# An Antibody Fv Against the HPr Family Protein of Niallia circulans

A methionine, the very first residue of the target chain, lay within the site examined here. It belonged to an HPr family phosphocarrier protein from Niallia circulans, and the binder was an antibody Fv. Every structure and outcome below was computed, and none was measured in a laboratory.

Target sequence: MSIYSSSRDKEERTRLIFKEFRINKSTGFARAAVELVRVSCKFNSVISLGYHGKTVNLNSHDSPDTILKVMILEIESESPFLISVHGMDEQNALNDITFRLRKFS

Starting design: VH: QVQLQETGGGLVQPGASMKLSCKASGFKLDHYFTYWVRQRPGQGLEWVAWINSMFNAIDYNDKVKGRATITRDTSSNTAYLQMSSLTSEDTAVYYCARGTSPMDYWGQGTTVTVSS VL: DIVLTQTPLTLPVSPGQRATISCRASQSVNDGVDDYLQWYQQKPGQPPKLLVYWASRLESGVPARFSGSGSGTDFTLTIHPVEPEDFATYFCQQQYTYPITFGGGTKLEIK

Structure prediction before any mutation:
């Protein structure tokens, strides 16, 4: 799902696109987190994961720390989490994330 | 256990403002999108606005942009929709709903009637 | 805006029969993987209730007699067999792109 933030005042308003994801099996989440962080680092867009009131920037400069932050969220099997993306390559980033996470859903 | 309760509807005069409330229980508003959707008498559903406070993000239907403000209060687990410059076109039942993607829970609605 | 056109506007059926409701989108609601098309049921005086999300995924607690199918621009909600409590209005909704839009509704009536 893609939902945008916009304003009629539109002086360089940031628009975010969002997609919901679920991980189907608990044993796959650690692998999903690693894959998610690795694919996110391929893009210049700001990519964030949101779950239960907390967010993690997925493409910061410290991938091992980022994977730990995602794991600490303790995302449950079949529980939805959100990925938000903003930047020049935002649609490519979201598409690649969607493709890479299919095998875990 | 998940519930949403809208309040603040009633009869208002054209040109007036309103503030609707959506009290959530059984879940935290900050975990989901909160949507406002309205339904004019005998008509279909129209999306009004959404807020997601995890991402500090909001959006509005162009029909209400500039005269609508969606907010939330984490301490009371309540979302709000304020609208100004009301016309008869704003007469509807206003629902709040939550979701991460689909609107999976809806409140019972509050009726706003803008007198002719 | 993505316009969602539902057919028929009114669908008379008898309990025990199959009901088939169509929703056609003016543009694809598929992102290359998922279709962002939902189905809701609404009874008079009540809010909408989610039945199906992402075209074919049944919401928890919804009876198995409801099913969704289709992709891209053409979607179908099927109820089989129709039960007395299923007489209501059904709406499709897309959330693929701004603005979020709903279909005009299909009223399922007793024949």
């Amino acid at each position: 799902m893609s939902i945008y933030s916009s304003s009629r005042d539109k002086e360089e308003r940031t628009r975010l696109i969002f997609k919901e994801f679920r991980i189907n099996k608990s044993t796959g989440f650690a692998r999903a987190a690693v894959e998610l962080v690795r694919v996110s680092c391929k893009f210049n867009s700001v990519i964030s994961l949101g779950y239960h009131g907390k967010t993690v920037n997925l493409n910061s400069h410290d991938s091992p720390d980022t994977i730990l932050k995602v794991m600490i969220l303790e995302i449950e099997s079949e529980s939805p989490f959100l990925i938000s993306v903003h930047g020049m390559d935002e649609q490519n980033a979201l598409n690649d994330i969607t493709f890479r996470l299919r095998k875990f859903s | 256990q998940v519930q949403l309760q809208e309040t603040g509807g009633g009869l208002v005069q054209p040109g007036a403002s309103m503030k609707l409330s959506c009290k959530a229980s059984g879940f935290k508003l900050d975990h989901y999108f909160t949507y406002w959707v309205r339904q004019r008498p005998g008509q279909g559903l129209e999306w009004v606005a959404w807020i997601n406070s995890m991402f500090n993000a909001i959006d509005y239907n162009d029909k209400v942009k500039g005269r609508a403000t969606i907010t939330r209060d984490t301490s009371s687990n309540t979302a709000y929709l304020q609208m100004s410059s009301l016309t008869s076109e704003d007469t509807a039942v206003y629902y709040c709903a939550r979701g991460t993607s689909p609107m999976d829970y809806w409140g019972q609605g509050t009726t706003v009637t803008v007198s002719s | 805006d993505i316009v969602l056109t539902q057919t028929p506007l009114t669908l008379p059926v008898s309990p025990g029969q199959r009901a088939t409701i169509s929703c056609r989108a003016s543009q694809s609601v598929n992102d290359g993987v998922d279709d962002y098309l939902q189905w809701y049921q609404q009874k008079p005086g009540q809010p909408p209730k989610l039945l199906v999300y992402w075209a074919s995924r049944l919401e928890s607690g919804v009876p198995a007699r409801f099913s969704g199918s289709g992709s891209g621009t053409d979607f179908t909600l099927t109820i089989h067999p129709v039960e007395p409590e299923d007489f209501a209005t059904y709406f499709c909704q897309q959330q693929y792109t701004y603005p979020i839009t709903f279909g005009g509704g299909t009223k399922l009536e007793i024949k």

Binder residues are marked heavy or light and numbered sequentially along each chain. Each trial was compared with the working design, the best one up to that point.

## 1. Light Y98F

Light Y98, in CDR-L3, rested against target Y4, and Y98F removed its hydroxyl. The predicted effect was to weaken binding greatly. The variant could not be placed reliably on the target. Since the hydroxyl had shown no hydrogen bond to the target, the contacts did not explain the loss.

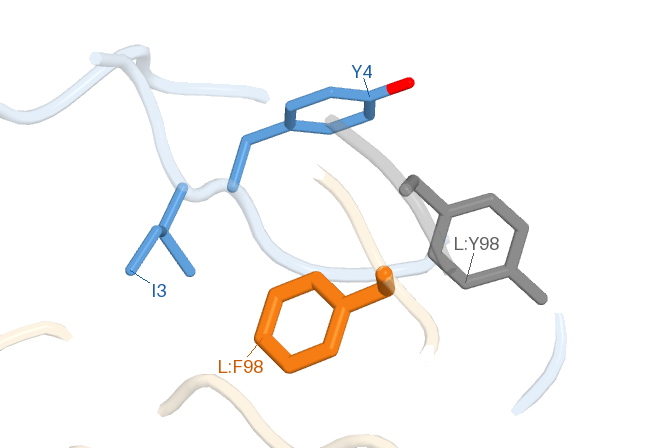
Light Y98F near target I3 and Y4, with the old side chain gray, the new one orange and target residues blue. The close-ups each come from a single predicted structure, whose polar contacts are dashed; only those that persist from model to model count as bonds in the text.

## 2. Heavy S101D

Heavy S101, in CDR-H3, touched target M1 and E20 and made a backbone hydrogen bond to the latter. Put simply, S101D was expected to make the binder hold far less tightly. No dependable complex emerged, plausibly because the new carboxylate was repelled by that of target E20.

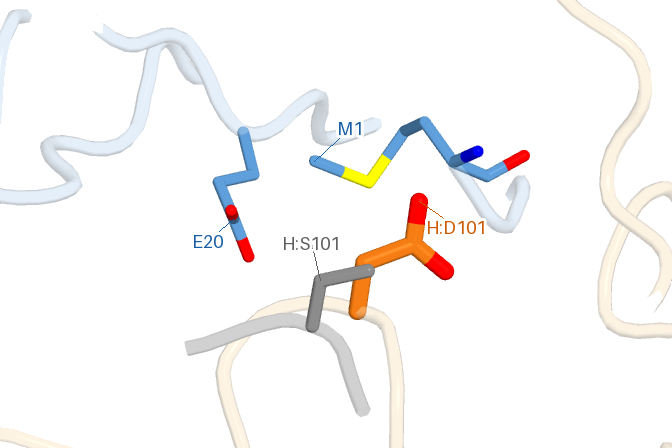
Heavy S101D near target M1 and E20.

## 3. Heavy F55M, heavy S101T and light Y53H

Heavy F55, in CDR-H2, covered target F18, S48, G50, T55, L82 and S84. Heavy S101 adjoined target M1 and E20, while framework residue light Y53 grazed target R22. In the computational screen, F55M, S101T and Y53H together were predicted to weaken binding sharply.

Heavy M55 lost target F18 and S48, heavy T101 kept only the backbone hydrogen bond, and light H53 made no lasting contact. Elsewhere, contacts with target I3 and a hydrogen bond to target H52 disappeared, while others formed at target K19 and L82. Thinner packing was a likely cause, though no single replacement could be blamed.

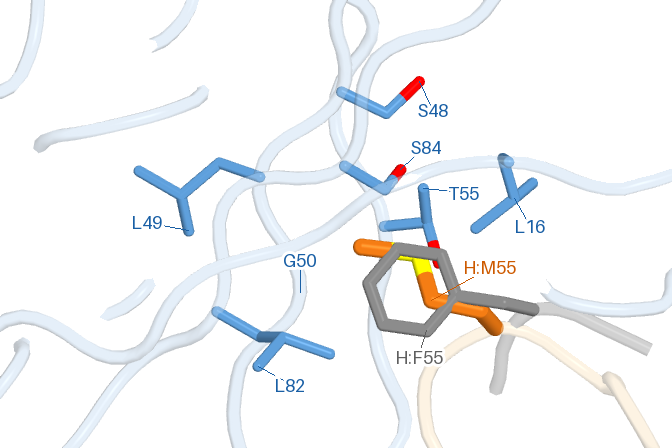
Heavy F55M near target S48, G50, T55, L82 and S84.

## 4. Heavy W50I and light Q95L

Heavy W50, in CDR-H2, lay against target I3 and Y4, and light Q95, in CDR-L3, against target M1 and I3. Modeling suggested that, with W50I and Q95L, the binder lost much of its affinity. Its position became uncertain. The aliphatic pair may have fitted the target's N-terminal segment less well than the broad indole and polar amide had.

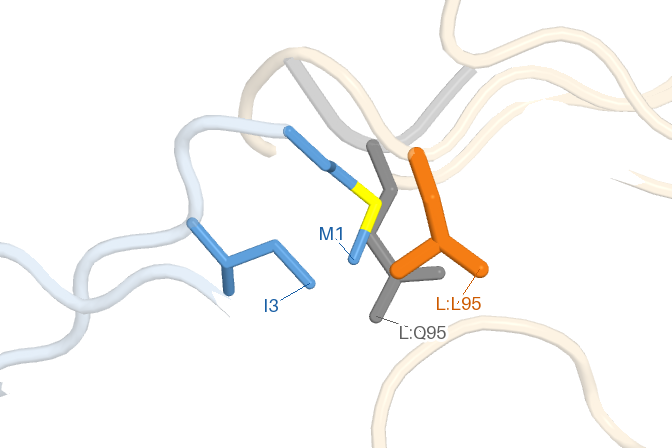
Light Q95L near target M1 and I3.

## 5. Heavy F55M

Here F55M was made alone, at the ring spanning the target's strands around F18 and L82. It produced far weaker predicted binding, with no trustworthy arrangement of the complex. This replacement was thus enough by itself for a large loss, probably because a flexible thioether could not cover the sheet as a flat ring did.

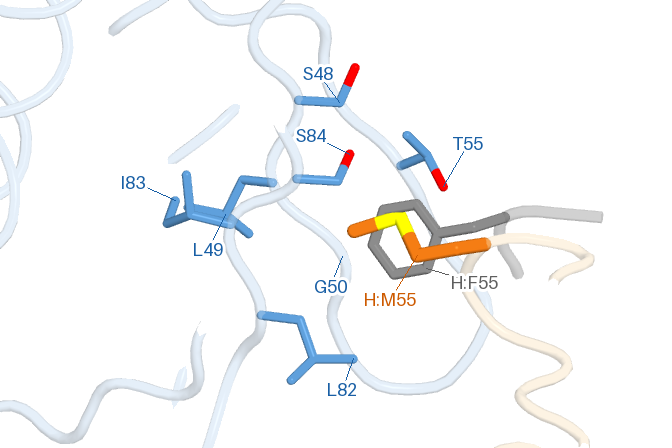
Heavy F55M alone, near target S48, G50, T55, L82 and S84.

## 6. Heavy D30A, heavy W50V and light W54R

Heavy D30, in CDR-H1, brushed target G53, heavy W50 met target I3 and Y4, and light W54, in CDR-L2, leaned on target E20. The combination of D30A, W50V and W54R was a steep predicted regression from the working design. The binding mode was unresolved. Arginine might have paired with target E20, but giving up both tryptophans probably cost substantial packing.

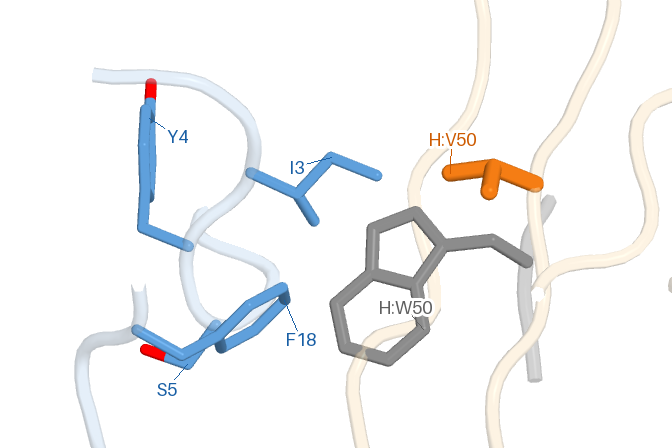
Heavy W50V near target I3, Y4, S5 and F18.

## 7. Heavy A57K

Heavy A57, in CDR-H2, lay just within reach of target L16 and F18. A57K was computed to weaken binding severely. No convincing complex was found, and a long, charged side chain may have been hard to accommodate beside these hydrophobic residues.

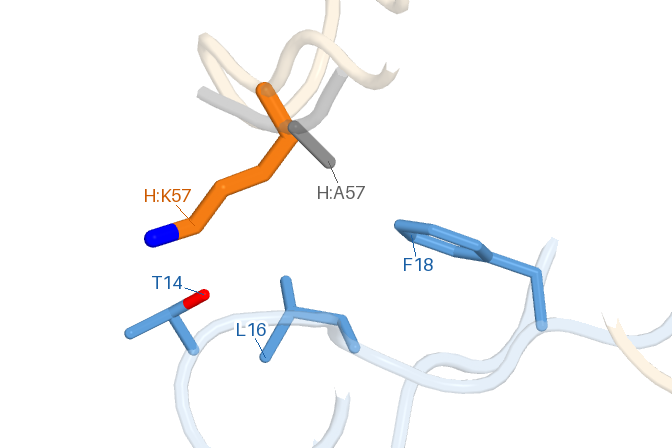
Heavy A57K near target T14, L16 and F18.

## 8. Light Y53W

Light Y53 made only glancing contact with target R22. In plain terms, Y53W was predicted to make the binder stick more tightly. The tryptophan settled against target R22 and neighboring light W54 gained target K19, although light Q95 lost target I3. The larger ring probably offered the arginine a better surface, as indoles often do for cations. Y53W entered the working design.

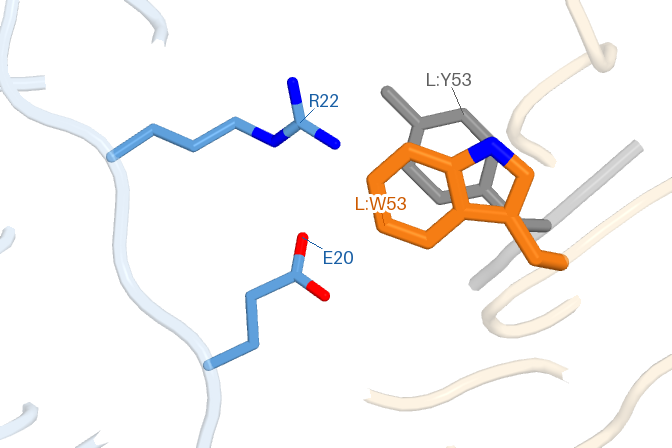
Light Y53W near target E20 and R22.

## 9. Heavy H31F, heavy M54L and heavy A57V

Heavy H31, in CDR-H1, touched target H52 and hydrogen-bonded to its backbone. In CDR-H2, heavy M54 lay along target G50, Y51 and G53, and heavy A57 skirted target S5, S6, L16 and F18. The screen predicted much weaker binding for H31F, M54L and A57V together, and left the complex undefined. Phenylalanine's lack of a hydrogen-bonding group, or crowding by the branched side chains, could have been responsible.

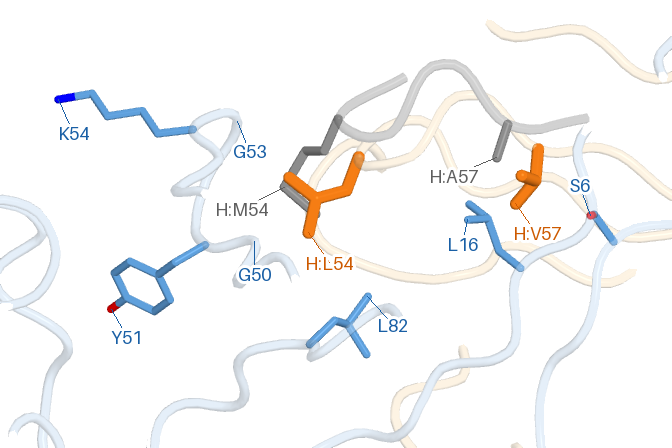
Heavy M54L and A57V near target L16, G50, Y51 and G53.

## 10. Light V33D

Light V33, in CDR-L1, sat against the target helix at T98 and R102. Upon V33D, the modeled binder lost a great deal of affinity and had no settled position. Despite the nearby arginine, the site seemed to prefer nonpolar contact, and another acid near light D31 and D34 may have strained the loop.

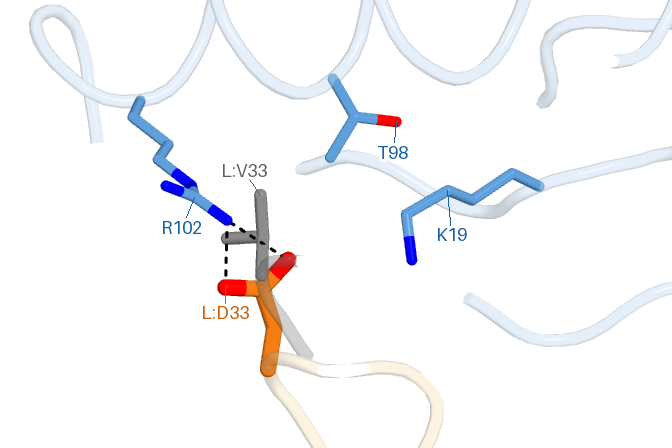
Light V33D near target K19, T98 and R102.

## 11. Heavy H31F, heavy F33S and light Y98F

Heavy H31 engaged target H52, heavy F33 in the same loop contacted target Y4, F18 and L82, and light Y98 now only skimmed target I3 and R15. H31F, F33S and Y98F produced far weaker computed binding, without a credible complex. Serine probably left a hydrophobic gap, but Y98F had already fared poorly alone, so the cause remained unassigned.

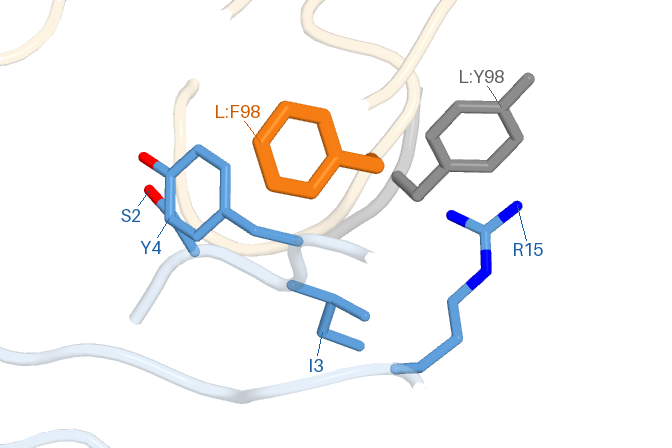
Light Y98F, laid onto the earlier design's pose, near target S2, I3, Y4 and R15.

## 12. Heavy H31W and light Y36F

Heavy H31 was hydrogen-bonded to the target H52 backbone. Light Y36, in CDR-L1, touched target M1 and K19, with hydrogen bonds to the former's backbone and to the latter. H31W with Y36F was a predicted improvement on the working design.

Those hydrogen bonds vanished, but heavy W31 stayed against target H52, and light F36 contacted target M1, S2 and K19. Heavy T100 gained target L82, light Q95 regained target I3, and light D31 formed a backbone hydrogen bond with target N95. A better overall fit apparently outweighed the polar losses. Both replacements were kept, their separate contributions unknown.

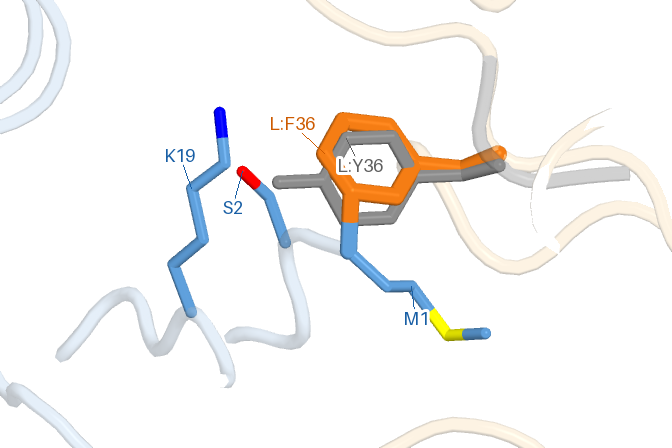
Light Y36F near target M1, S2 and K19.

## 13. Heavy M54Y, heavy S101K and light F36D

Heavy M54 lined target G50, Y51 and G53, heavy S101 met target M1 and E20, and light F36 bordered target M1, S2 and K19. M54Y, S101K and F36D were expected to weaken binding drastically. The variant found no reliable placement. Although the new charges complemented target E20 and K19 in principle, burying them near target M1 may have been costly, as may the tyrosine's bulk.

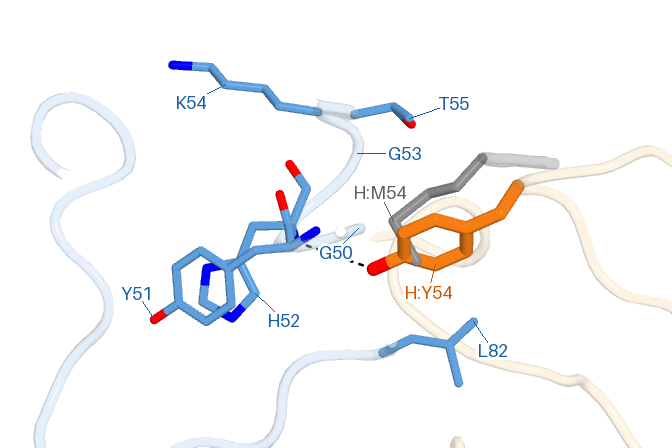
Heavy M54Y near target G50, Y51, H52 and G53.

## 14. Heavy D30N, heavy T100V and light V33Y

Heavy D30 grazed target G53. Heavy T100, in CDR-H3, touched target E20, P80 and L82 and hydrogen-bonded to the glutamate, while light V33 contacted target T98. Simply stated, D30N, T100V and V33Y made the binder grip more tightly in the prediction.

Light Y33 spread across target N95, T98, F99 and R102. Heavy V100 kept the threonine's packing without its hydrogen bond, and heavy N30 remained peripheral. Heavy W31 also formed a hydrogen bond to the target H52 backbone, and heavy F55 reached target L49. Wider coverage of the helix was an attractive explanation, though not tested alone. All three replacements were carried forward.

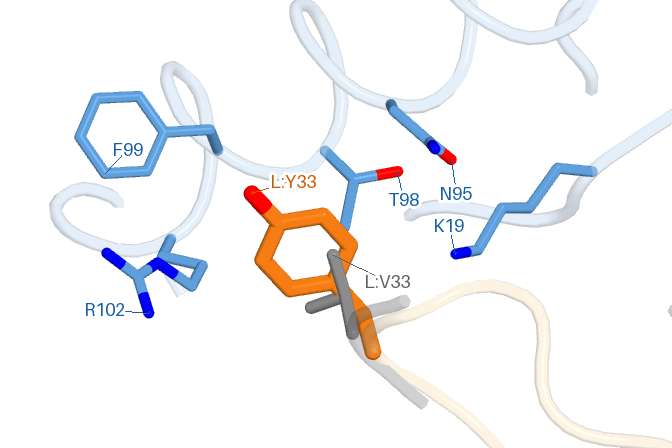
Light V33Y near target N95, T98, F99 and R102.

## 15. Heavy W50F and light D31S

Heavy W50 now lay against target Y4 and F18. Light D31, in CDR-L1, held a salt bridge with target K19 and a backbone hydrogen bond with target N95. In the screen, W50F with D31S was predicted to weaken binding heavily. No firm model resulted. The smaller ring, the missing charge or both could have been at fault.

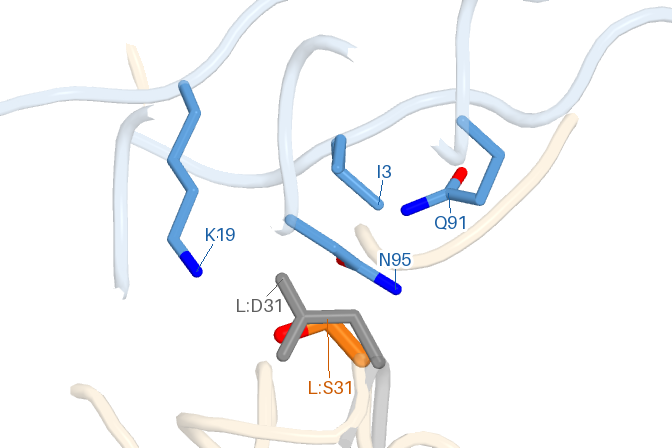
Light D31S, laid onto the earlier design's pose, near target K19, Q91 and N95.

## 16. Light Q95N

Light Q95 touched target M1, and Q95N shortened it by a methylene. Modeling suggested that the binder retained about the same affinity. The asparagine left target M1 for S2 and Y4, with a hydrogen bond to target S2 and another, backbone to backbone, with target I3. This appeared to be an even exchange, and the working design kept its glutamine.

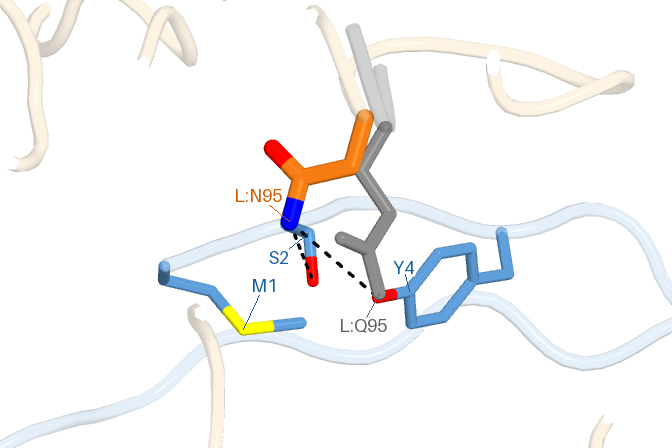
Light Q95N near target M1, S2 and Y4.

## What the target asked of a binder

The best design came from trial 14 and carried heavy D30N, H31W and T100V with light V33Y, Y36F and Y53W. Its interface was confidently modeled, and its predicted binding was far better than the starting design's.

Final design: VH: QVQLQETGGGLVQPGASMKLSCKASGFKLNWYFTYWVRQRPGQGLEWVAWINSMFNAIDYNDKVKGRATITRDTSSNTAYLQMSSLTSEDTAVYYCARGVSPMDYWGQGTTVTVSS VL: DIVLTQTPLTLPVSPGQRATISCRASQSVNDGYDDFLQWYQQKPGQPPKLLVWWASRLESGVPARFSGSGSGTDFTLTIHPVEPEDFATYFCQQQYTYPITFGGGTKLEIK

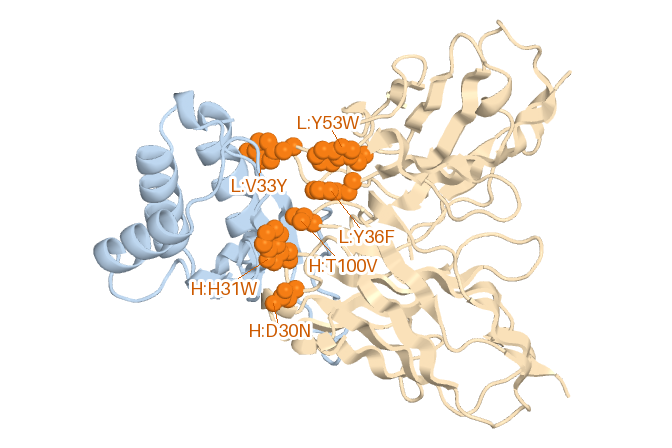
The whole final complex, with the target pale blue, the binder pale orange and side chains that differ from the start as orange spheres.

The predictions favored broad aromatic coverage. Single replacements supported phenylalanine at heavy 55 over the target's sheet, tryptophan at light 53 beside target R22, and tyrosine at light 98, whose role remained unexplained. Less direct evidence favored heavy F33 and W50 around target F18, heavy W31 at target H52, light Y33 along the helix, and light F36 and W54 around target M1 and K19. Heavy M54 and V100 supplied further nonpolar contact.

Polar residues in the favored design had specific partners. Light D31 and D34 paired with target K19, heavy D59 paired with target R15, and the small heavy S101 hydrogen-bonded to target E20. Light 95 accepted either glutamine or asparagine.

The predictions argued against acids at heavy 101 or light 33, lysine in place of the small heavy A57, and methionine at heavy 55. Every variant that shrank heavy W50 also fared poorly, though always alongside other replacements. Overall, they favored extending rings over the target's surface while preserving the existing salt bridges.